# Editing a nanobody against a MarR family regulator

The target is a DNA-binding MarR family transcriptional regulator from Nocardioides.

Target sequence: MNSGNPAPDGLPEDSAVHEGAAGARVDDLDQRLAAAVERMGHVTRTMLLRQAYAEGVSPLQHQLLLRVRALDGRARGSDLATELDVSQATASEALSALRRKELVEKVQDPADRRNVVYSLTASGEELSERLTQWDGPLTARLGEVPEADKATTLRVLLGLVADLHGEGVVSVARTCLTCVFFADGSAGTGLPYRCDLLQVDFDDAHLRVDCAEHQPRSAAS

Starting nanobody, numbered sequentially rather than by an antibody scheme: QVQLVESGGGLVQTGGSLRLSCAASGRTGSFNAMGWFRQAPGKEREFVSSIYLSDGVTFYANSVKGRFTISRDNAKNTVYLQMNSLKAEDTAVYYCAASRPSGKAKNALQRFGYWGQGTQVTVSS

The two are predicted to dock like this:
């Protein structure tokens, strides 16, 4: 911070021969927190990659299976490519590989016959169910963490996602914190949050990461 | 075709417990939430509890929080409502409901588009 700590009486020249350890990020709590978040991203990616290889699919195929499962028969190839941040050609190649493995099938979208949608086969459903367990080592360790620590961590992380979304750094944030139905500061009820869609009060531990009922609070016209 | 079938209602004394079940069948794969509403005679149907199927997060109306617990059976399309410490004001027809993503709902009743036939819960003193 500009700590605003003015030199009270003309500052003598400090021995400022500062040699940079080349990364100034390690000497600041904010920088250490950012580094820890980056490290956790690596950990989760490693767990996902390891399970993908154990099940005989590529990392992209793993992600595609989970997204096709989540979209439940409404998965368009172009939407999958956009969501996974790959080219349409790359997504098409991976989806073709999954079709050759008989894990997905391709049908015309009944709402728009120019589009193809993907759904899971019976084998694809079974495999994708196992793939949803990719974070097992992490959730096992989280099971040993005190509830209050987890609730605070969830609130802080979702708050950062919401702020970065408001700044345009990320394009999607379907957490309670960005939802039109969310109210903060419900004084006098003992719980800090309210969802006006359901008319319920709740706390940090019940914040949703990705809510299907989410409606964004504002859109610039 | 989607069908929701409730069971487990009945007559119970104040302070007692009941467990309601709701089995969903048909094209249920697009549901993102299941829950319970109730309607007492002469009153509007009100939200009781819900559970989101993707992440398991639960919500409760303030009047039942701490007394009722919603849960789901991962092996079946079934949700349960465990109702403890029942009071006379809990007397109502309890409806199972389910929803799919729409992003257009303005309240809980619009949010839940699929409904069961209801099961009577009567709490006597």
């Amino acid at each position: 911070m500009n700590s605003g700590n003015p030199a009270p009486d003309g500052l003598p020249e400090d021995s400022a021969v500062h040699e940079g350890a080349a990364g100034a990020r390690v000497d600041d709590l904010d920088q250490r927190l950012a580094a820890a978040v980056e490290r956790m991203g690596h950990v989760t990616r490693t767990m996902l990659l390891r399970q993908a290889y154990a099940e005989g699919v590529s990392p992209l195929q793993h992600q595609l299976l989970l997204r096709v499962r989540a979209l439940d028969g409404r998965a368009r190839g172009s939407d999958l490519a956009t969501e996974l941040d790959v080219s349409q050609a790359t997504a098409s190649e991976a989806l073709s590989a999954l079709r050759r493995k008989e894990l997905v099938e391709k049908v015309q979208d009944p709402a728009d016959r120019r589009n193809v949608v993907y759904s899971l086969t019976a084998s694809g459903e079974e495999l994708s169910e196992r793939l949803t367990q990719w974070d097992g080592p992490l959730t096992a360790r989280l099971g040993e963490v005190p509830e209050a620590d987890k609730a605070t961590t969830l609130r802080v992380l979702l708050g950062l996602v919401a702020d970065l979304h408001g700044e345009g750094v990320v394009s999607v944030a379907r957490t309670c914190l960005t939802c039109v139905f969310f109210a903060d500061g419900s004084a006098g009820t003992g719980l800090p949050y309210r969802c006006d869609l359901l008319q319920v009060d709740f706390d940090d531990a019940h914040l949703r990461v990705d809510c299907a009922e989410h409606q964004p609070r504002s859109a610039a016209s | 075709q989607v069908q929701l079938v409730e069971s487990g209602g009945g007559l119970v004394q104040t302070g007692g417990s009941l467990r309601l079940s709701c089995a969903a069948s048909g094209r249920t794969g697009s549901f993102n939430a299941m829950g319970w509403f109730r309607q007492a005679p002469g009153k509007e149907r009100e939200f009781v509890s819900s559970i989101y199927l993707s992440d398991g997060v639960t919500f409760y109306a303030n009047s039942v929080k701490g007394r009722f617990t919603i849960s789901r059976d991962n092996a079946k399309n079934t949700v349960y409502l465990q109702m403890n410490s029942l009071k006379a004001e809990d007397t109502a027809v309890y409806y199972c409901a389910a929803s799919r993503p729409s992003g257009k709902a303005k309240n809980a009743l619009q949010r839940f588009g699929y409904w069961g036939q209801g099961t009577q819960v009567t709490v006597s003193s």

Every complex here is a computed model, and every outcome is a prediction rather than a measurement.

Mutant 1. G29F puts an aromatic ring in the binder's CDR1, where glycine only grazes target Asp72. The mutant ranks higher than the start and becomes the working design. Phe29 rests against Glu125 on a target helix, while binder Tyr52 loses its packing with target Leu198. The ring probably helps by covering surface that glycine cannot reach.

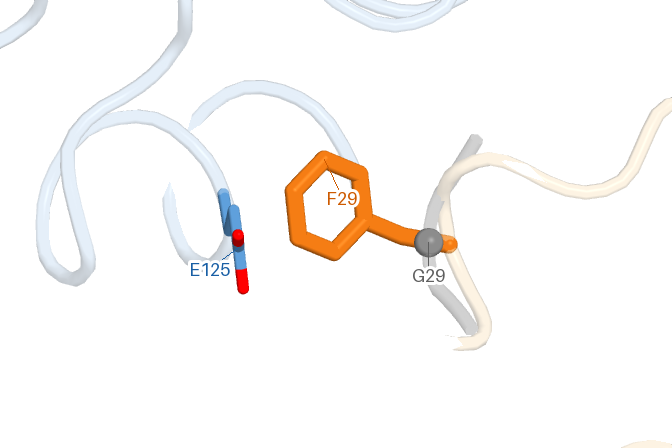
G29F beside target Glu125, with the old binder laid onto the new pose (old side chain gray, new orange, target residues blue). The close-ups each come from a single predicted structure, whose polar contacts are dashed; the discussion ignores those that don't recur across predictions.

Mutant 2. K104I replaces a CDR3 lysine that brushes target Gln215. It ranks far lower than the working design, and the binder cannot be placed reliably. So light a contact does not explain the drop.

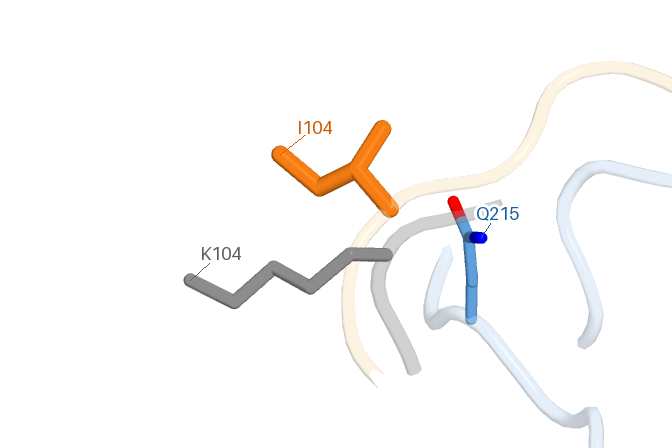
K104I beside target Gln215.

Mutant 3. F59E, K106V and N107D come together. Phe59 in CDR2 nestles among target Leu198, Val200, Phe202 and Arg208; in CDR3, Lys106 skims target Phe181 and Leu197, and Asn107 skims Leu197. The combination ranks far lower, with no dependable pose. A carboxylate in that largely hydrophobic patch is my first suspect, but no edit is isolated.

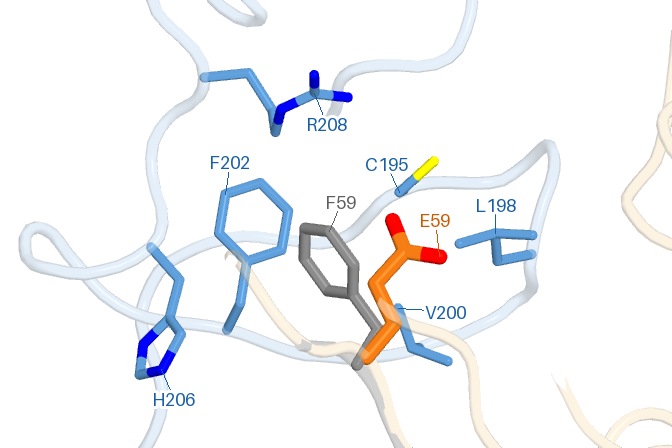
F59E laid onto the earlier design's pose, among target Leu198, Val200, Phe202 and Arg208.

Mutant 4. P101N changes a CDR3 proline lying against target Ala212. The ranking hardly moves, and proline stays. Asn101 only brushes target Leu71, Arg74 and Ala212, while binder Arg27 gains a salt bridge to target Asp72. The proline's packing seems dispensable.

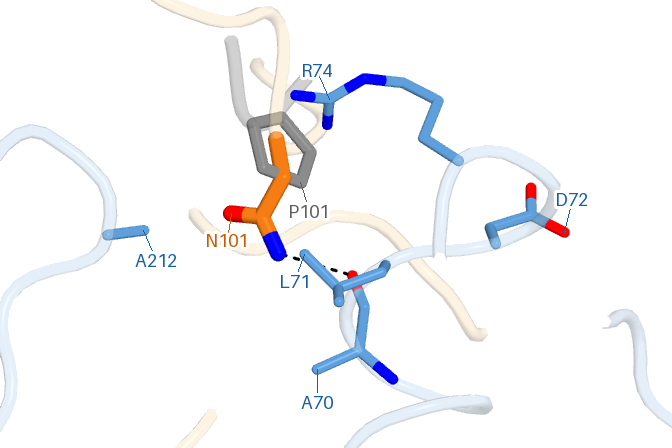
P101N near target Leu71, Arg74 and Ala212.

Mutant 5. Y52D replaces a CDR2 tyrosine that leans on target Arg208 and Glu213 and hydrogen-bonds to the latter. This mutant ranks higher and is carried forward. Asp52 stays against Arg208 and adds a salt bridge to it, plausibly the source of the gain. The backbone of binder Gly103 also bonds to Glu213, although binder Arg111 now sits near the like charge of Arg208.

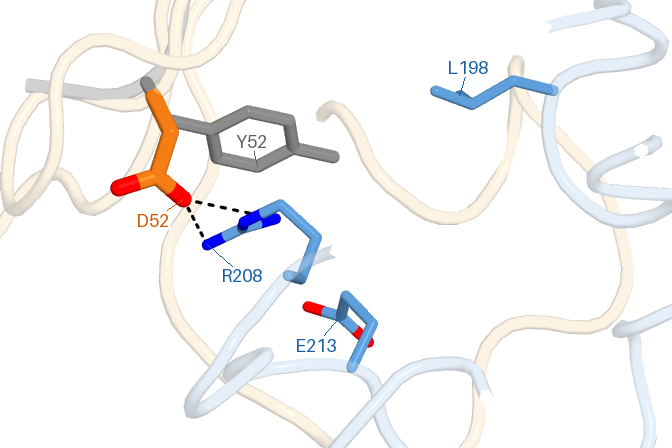
Y52D with target Leu198, Arg208 and Glu213.

Mutant 6. K104I is now made in the Asp52 background, where the lysine grazes target Glu213 and Gln215. It ranks far lower. Ile104 still brushes Gln215 and binder Arg111 gains a salt bridge to Glu213, but binder Pro101 loses its packing on target Ala212, and Gly103 its bond to Glu213. A β-branched hydrophobic residue may distort this stretch of CDR3.

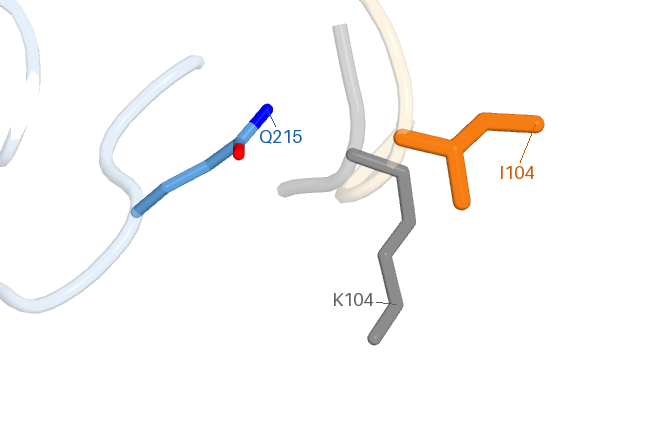
K104I in the Asp52 design, beside target Gln215.

Mutant 7. S50E, F59S and K106F alter the ring seated among target Leu198, Val200, Phe202 and Arg208, along with two marginal contacts: Ser50 with target Leu198, and Lys106 with target Phe181 and Leu197. The result ranks far lower and yields no trustworthy pose. Like mutant 3, it loses both Phe59 and Lys106; the contacts point to the ring as the costlier loss, without proving it.

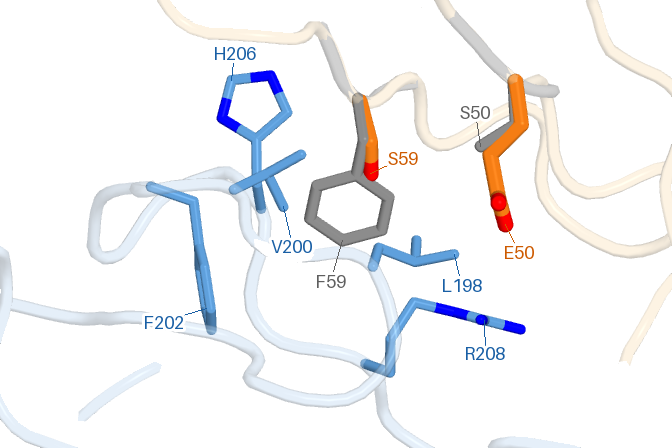
F59S and S50E laid onto the earlier design's pose, with target Leu198, Val200, Phe202 and Arg208.

Mutant 8. G103P, A108P and F112Y all fall in CDR3. The Gly103 backbone bonds to target Glu213 and Gln215, Ala108 pairs main chains with target Leu197 and rests on Leu198, and Phe112 has no lasting target contact. Together they rank far lower. Pro103 keeps only the Gln215 bond, Pro108 lies against target Leu198 and Gln199, and Tyr112 stays uninvolved. Binder Phe47 also slips off Leu198. Proline has no amide hydrogen, which could explain the lost backbone bonds, though the blame cannot be apportioned.

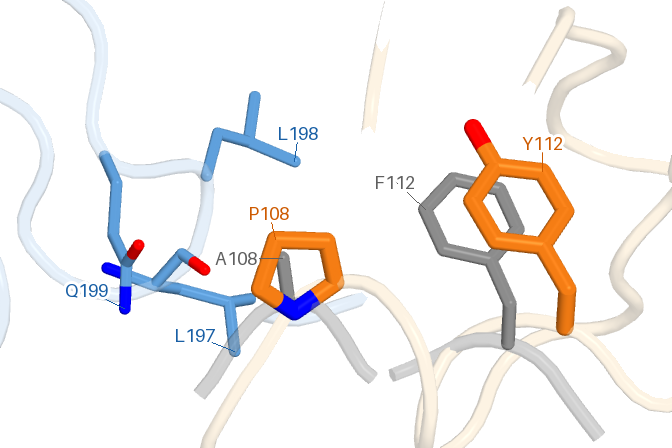
A108P and F112Y with target Leu197, Leu198 and Gln199.

Mutant 9. R111M replaces the CDR3 arginine lying against target Glu213 and close to target Arg208. It ranks about level with the working design and is not kept. Met111 contacts target Leu197, Leu198 and Glu213. Added packing and relief from repulsion may simply offset losing a positive charge near the glutamate.

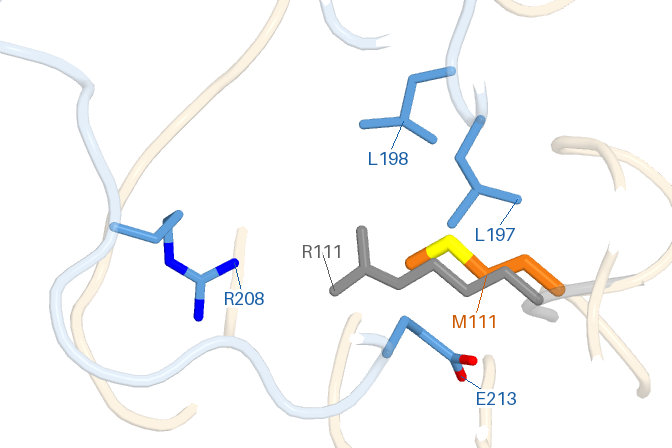
R111M with target Leu197, Leu198, Arg208 and Glu213.

Mutant 10. D52W exchanges the aspartate paired with target Arg208 for tryptophan. The mutant ranks far lower, and its placement is uncertain. Since uncharged tyrosine is accommodated here, I suspect the indole's bulk in addition to the lost salt bridge.

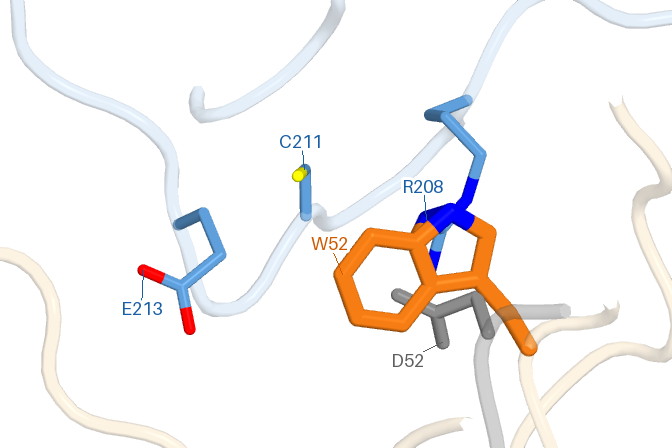
D52W with target Arg208, Cys211 and Glu213.

Mutant 11. G103S adds a small side chain where the binder's backbone bonds to target Glu213 and Gln215. It ranks lower. Ser103 holds Gln215 but releases Glu213, which forms a salt bridge with binder Arg111. In this background, glycine may permit a more favorable loop shape.

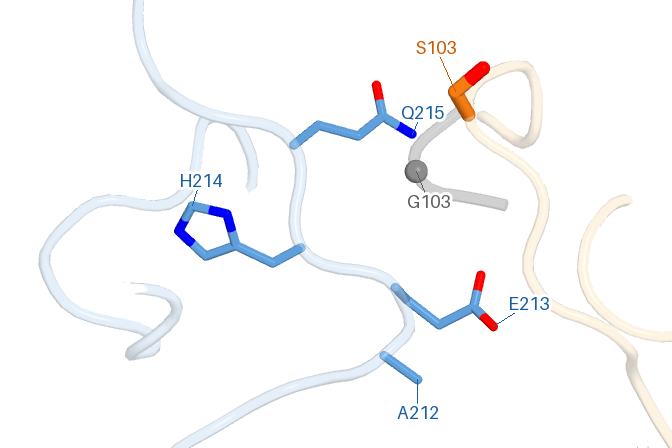
G103S alongside target Ala212, Glu213, His214 and Gln215.

Mutant 12. D52Y, G103S and R111M combine, changing the salt-bridge partner of target Arg208, the glycine bonded to target Glu213 and Gln215, and the arginine beside Glu213. The trio ranks higher and becomes the working design. Tyr52 lies against Arg208, the Ser103 backbone bonds to Gln215, and Met111 rests on Glu213. Binder Phe29 also reaches target Arg69, while binder Asn32 leaves target Ala212. None of these edits improves the Asp52 design alone, so their effects appear interdependent, in a way the contacts do not readily explain.

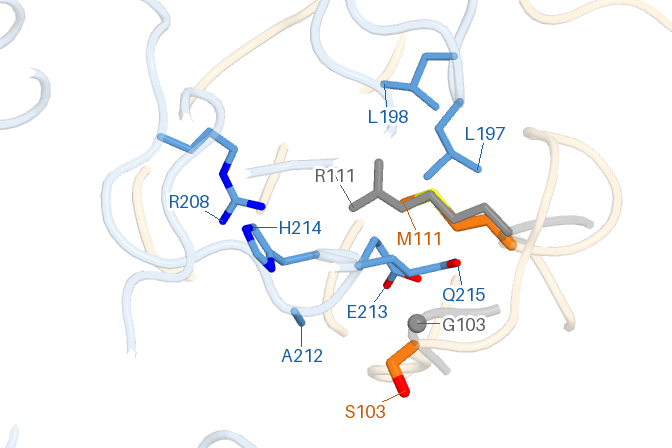
G103S and R111M with target Leu197, Leu198, Arg208, Glu213 and Gln215.

Mutant 13. R27I, F59Y and K104E span all three CDRs. Arg27 forms salt bridges with target Asp72 and Glu125, Phe59 fills the hydrophobic patch, and Lys104 grazes target Gln215. The rank is essentially unchanged, and the edits are not kept. Tyr59 preserves the ring's packing and bonds to the backbone of target His206, while Glu104 still brushes Gln215. CDR1 loses its salt bridges, the Phe29 packing and the bond from Ser30 to target Asp72, so gains and losses may cancel.

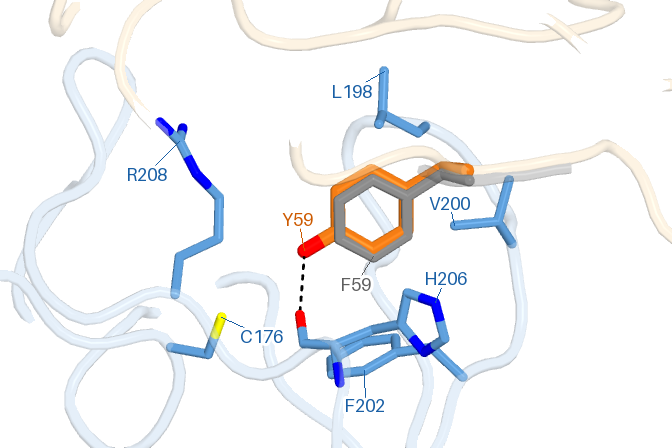
F59Y among target Leu198, Val200, Phe202, His206 and Arg208.

Mutant 14. P101S replaces the proline resting on target Ala212. It ranks about the same, leaving the working design in place. The Ser101 backbone bonds to target Arg74 and binder Asn32 regains Ala212, but binder Ser30 lets go of target Asp72. This looks like an even trade.

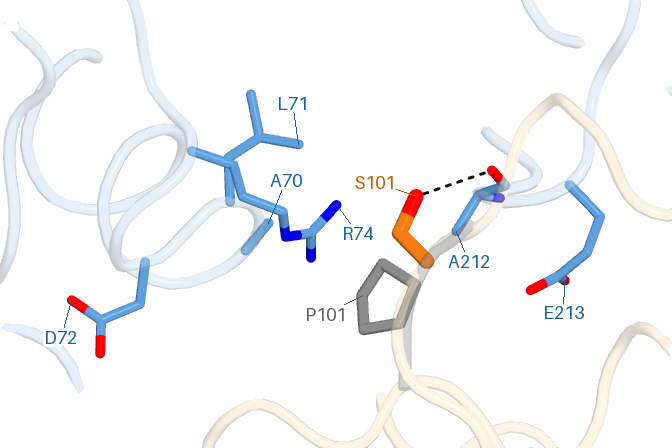
P101S near target Asp72, Arg74 and Ala212.

Mutant 15. S103G, K104G and M111R change the serine bonded to target Gln215, the lysine brushing it, and the methionine on target Glu213. This set ranks far lower. Both glycines make only glancing contacts, and although Arg111 forms a salt bridge with Glu213, binder Arg27 loses target Asp72 and Phe29 loses target Arg69. The sequence is mutant 1 plus K104G, so it surrenders the later gains, and adjacent glycines may also slacken the loop.

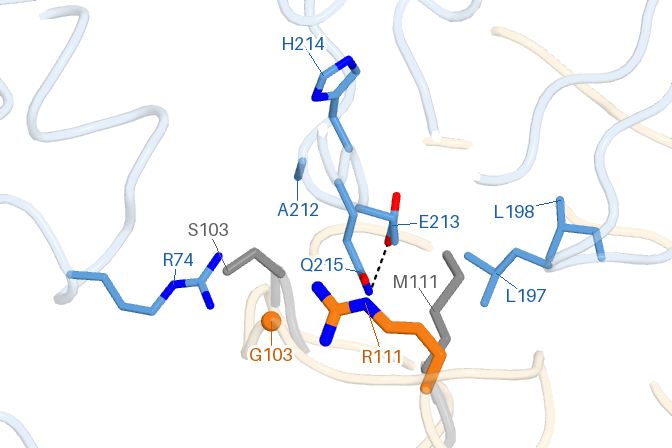
M111R and S103G with target Arg74, Glu213 and Gln215.

Mutant 16. P101A trims the proline against target Ala212 to alanine. The mutant ranks roughly level and is not adopted. Ala101 skims target Arg74, Ala212 and Glu213. Target Asp72 loses binder Ser30 and Arg100 but gains Phe29, and binder Asn32 returns to Ala212. Neighboring contacts again seem to compensate.

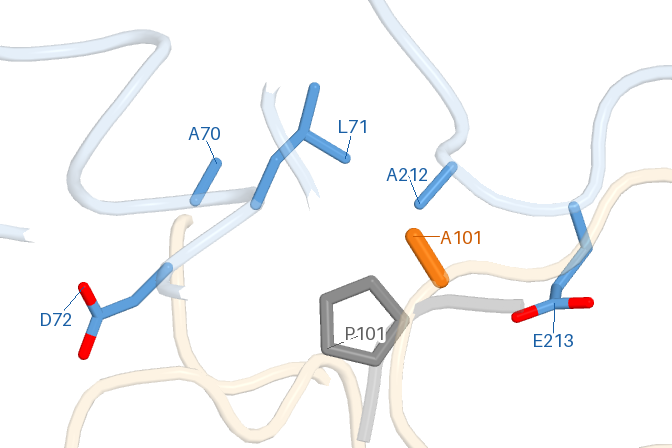
P101A near target Asp72, Ala212 and Glu213.

The best design overall is mutant 12, which differs from the start by G29F, G103S and R111M. It ranks far higher than the starting nanobody, and its interface is predicted with confidence.

Final sequence: QVQLVESGGGLVQTGGSLRLSCAASGRTFSFNAMGWFRQAPGKEREFVSSIYLSDGVTFYANSVKGRFTISRDNAKNTVYLQMNSLKAEDTAVYYCAASRPSSKAKNALQMFGYWGQGTQVTVSS

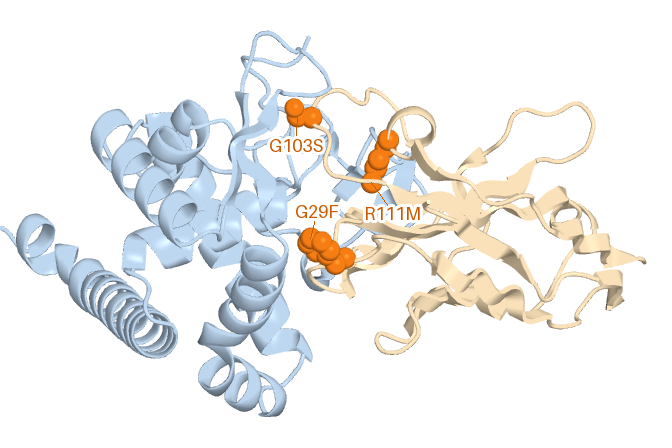
The final complex, with the target pale blue, the binder pale orange and side chains that differ from the start as orange spheres.

Against this target, the predictions favor phenylalanine at binder position 29, reaching target Arg69 and Glu125, and an aromatic ring at 59 over target Leu198, Val200 and Phe202. Target Arg208 pairs with binder Asp55 and accepts aspartate or tyrosine at 52: aspartate is preferred alongside Gly103 and Arg111, while tyrosine with Ser103 and Met111 ranks highest, so these positions are best judged together.

CDR3 engages largely through its backbone, with Ala108 bonding to target Leu197, and Ser103 and Ala105 to target Gln215, which appears to suit small residues. Position 101 tolerates asparagine, serine or alanine, and 104 seems to want a long polar side chain. The predictions disfavor isoleucine at 104 and tryptophan at 52. On the weaker evidence of combined edits, they also argue against removing the ring at 59, placing prolines at 103 and 108, or pairing glycines at 103 and 104.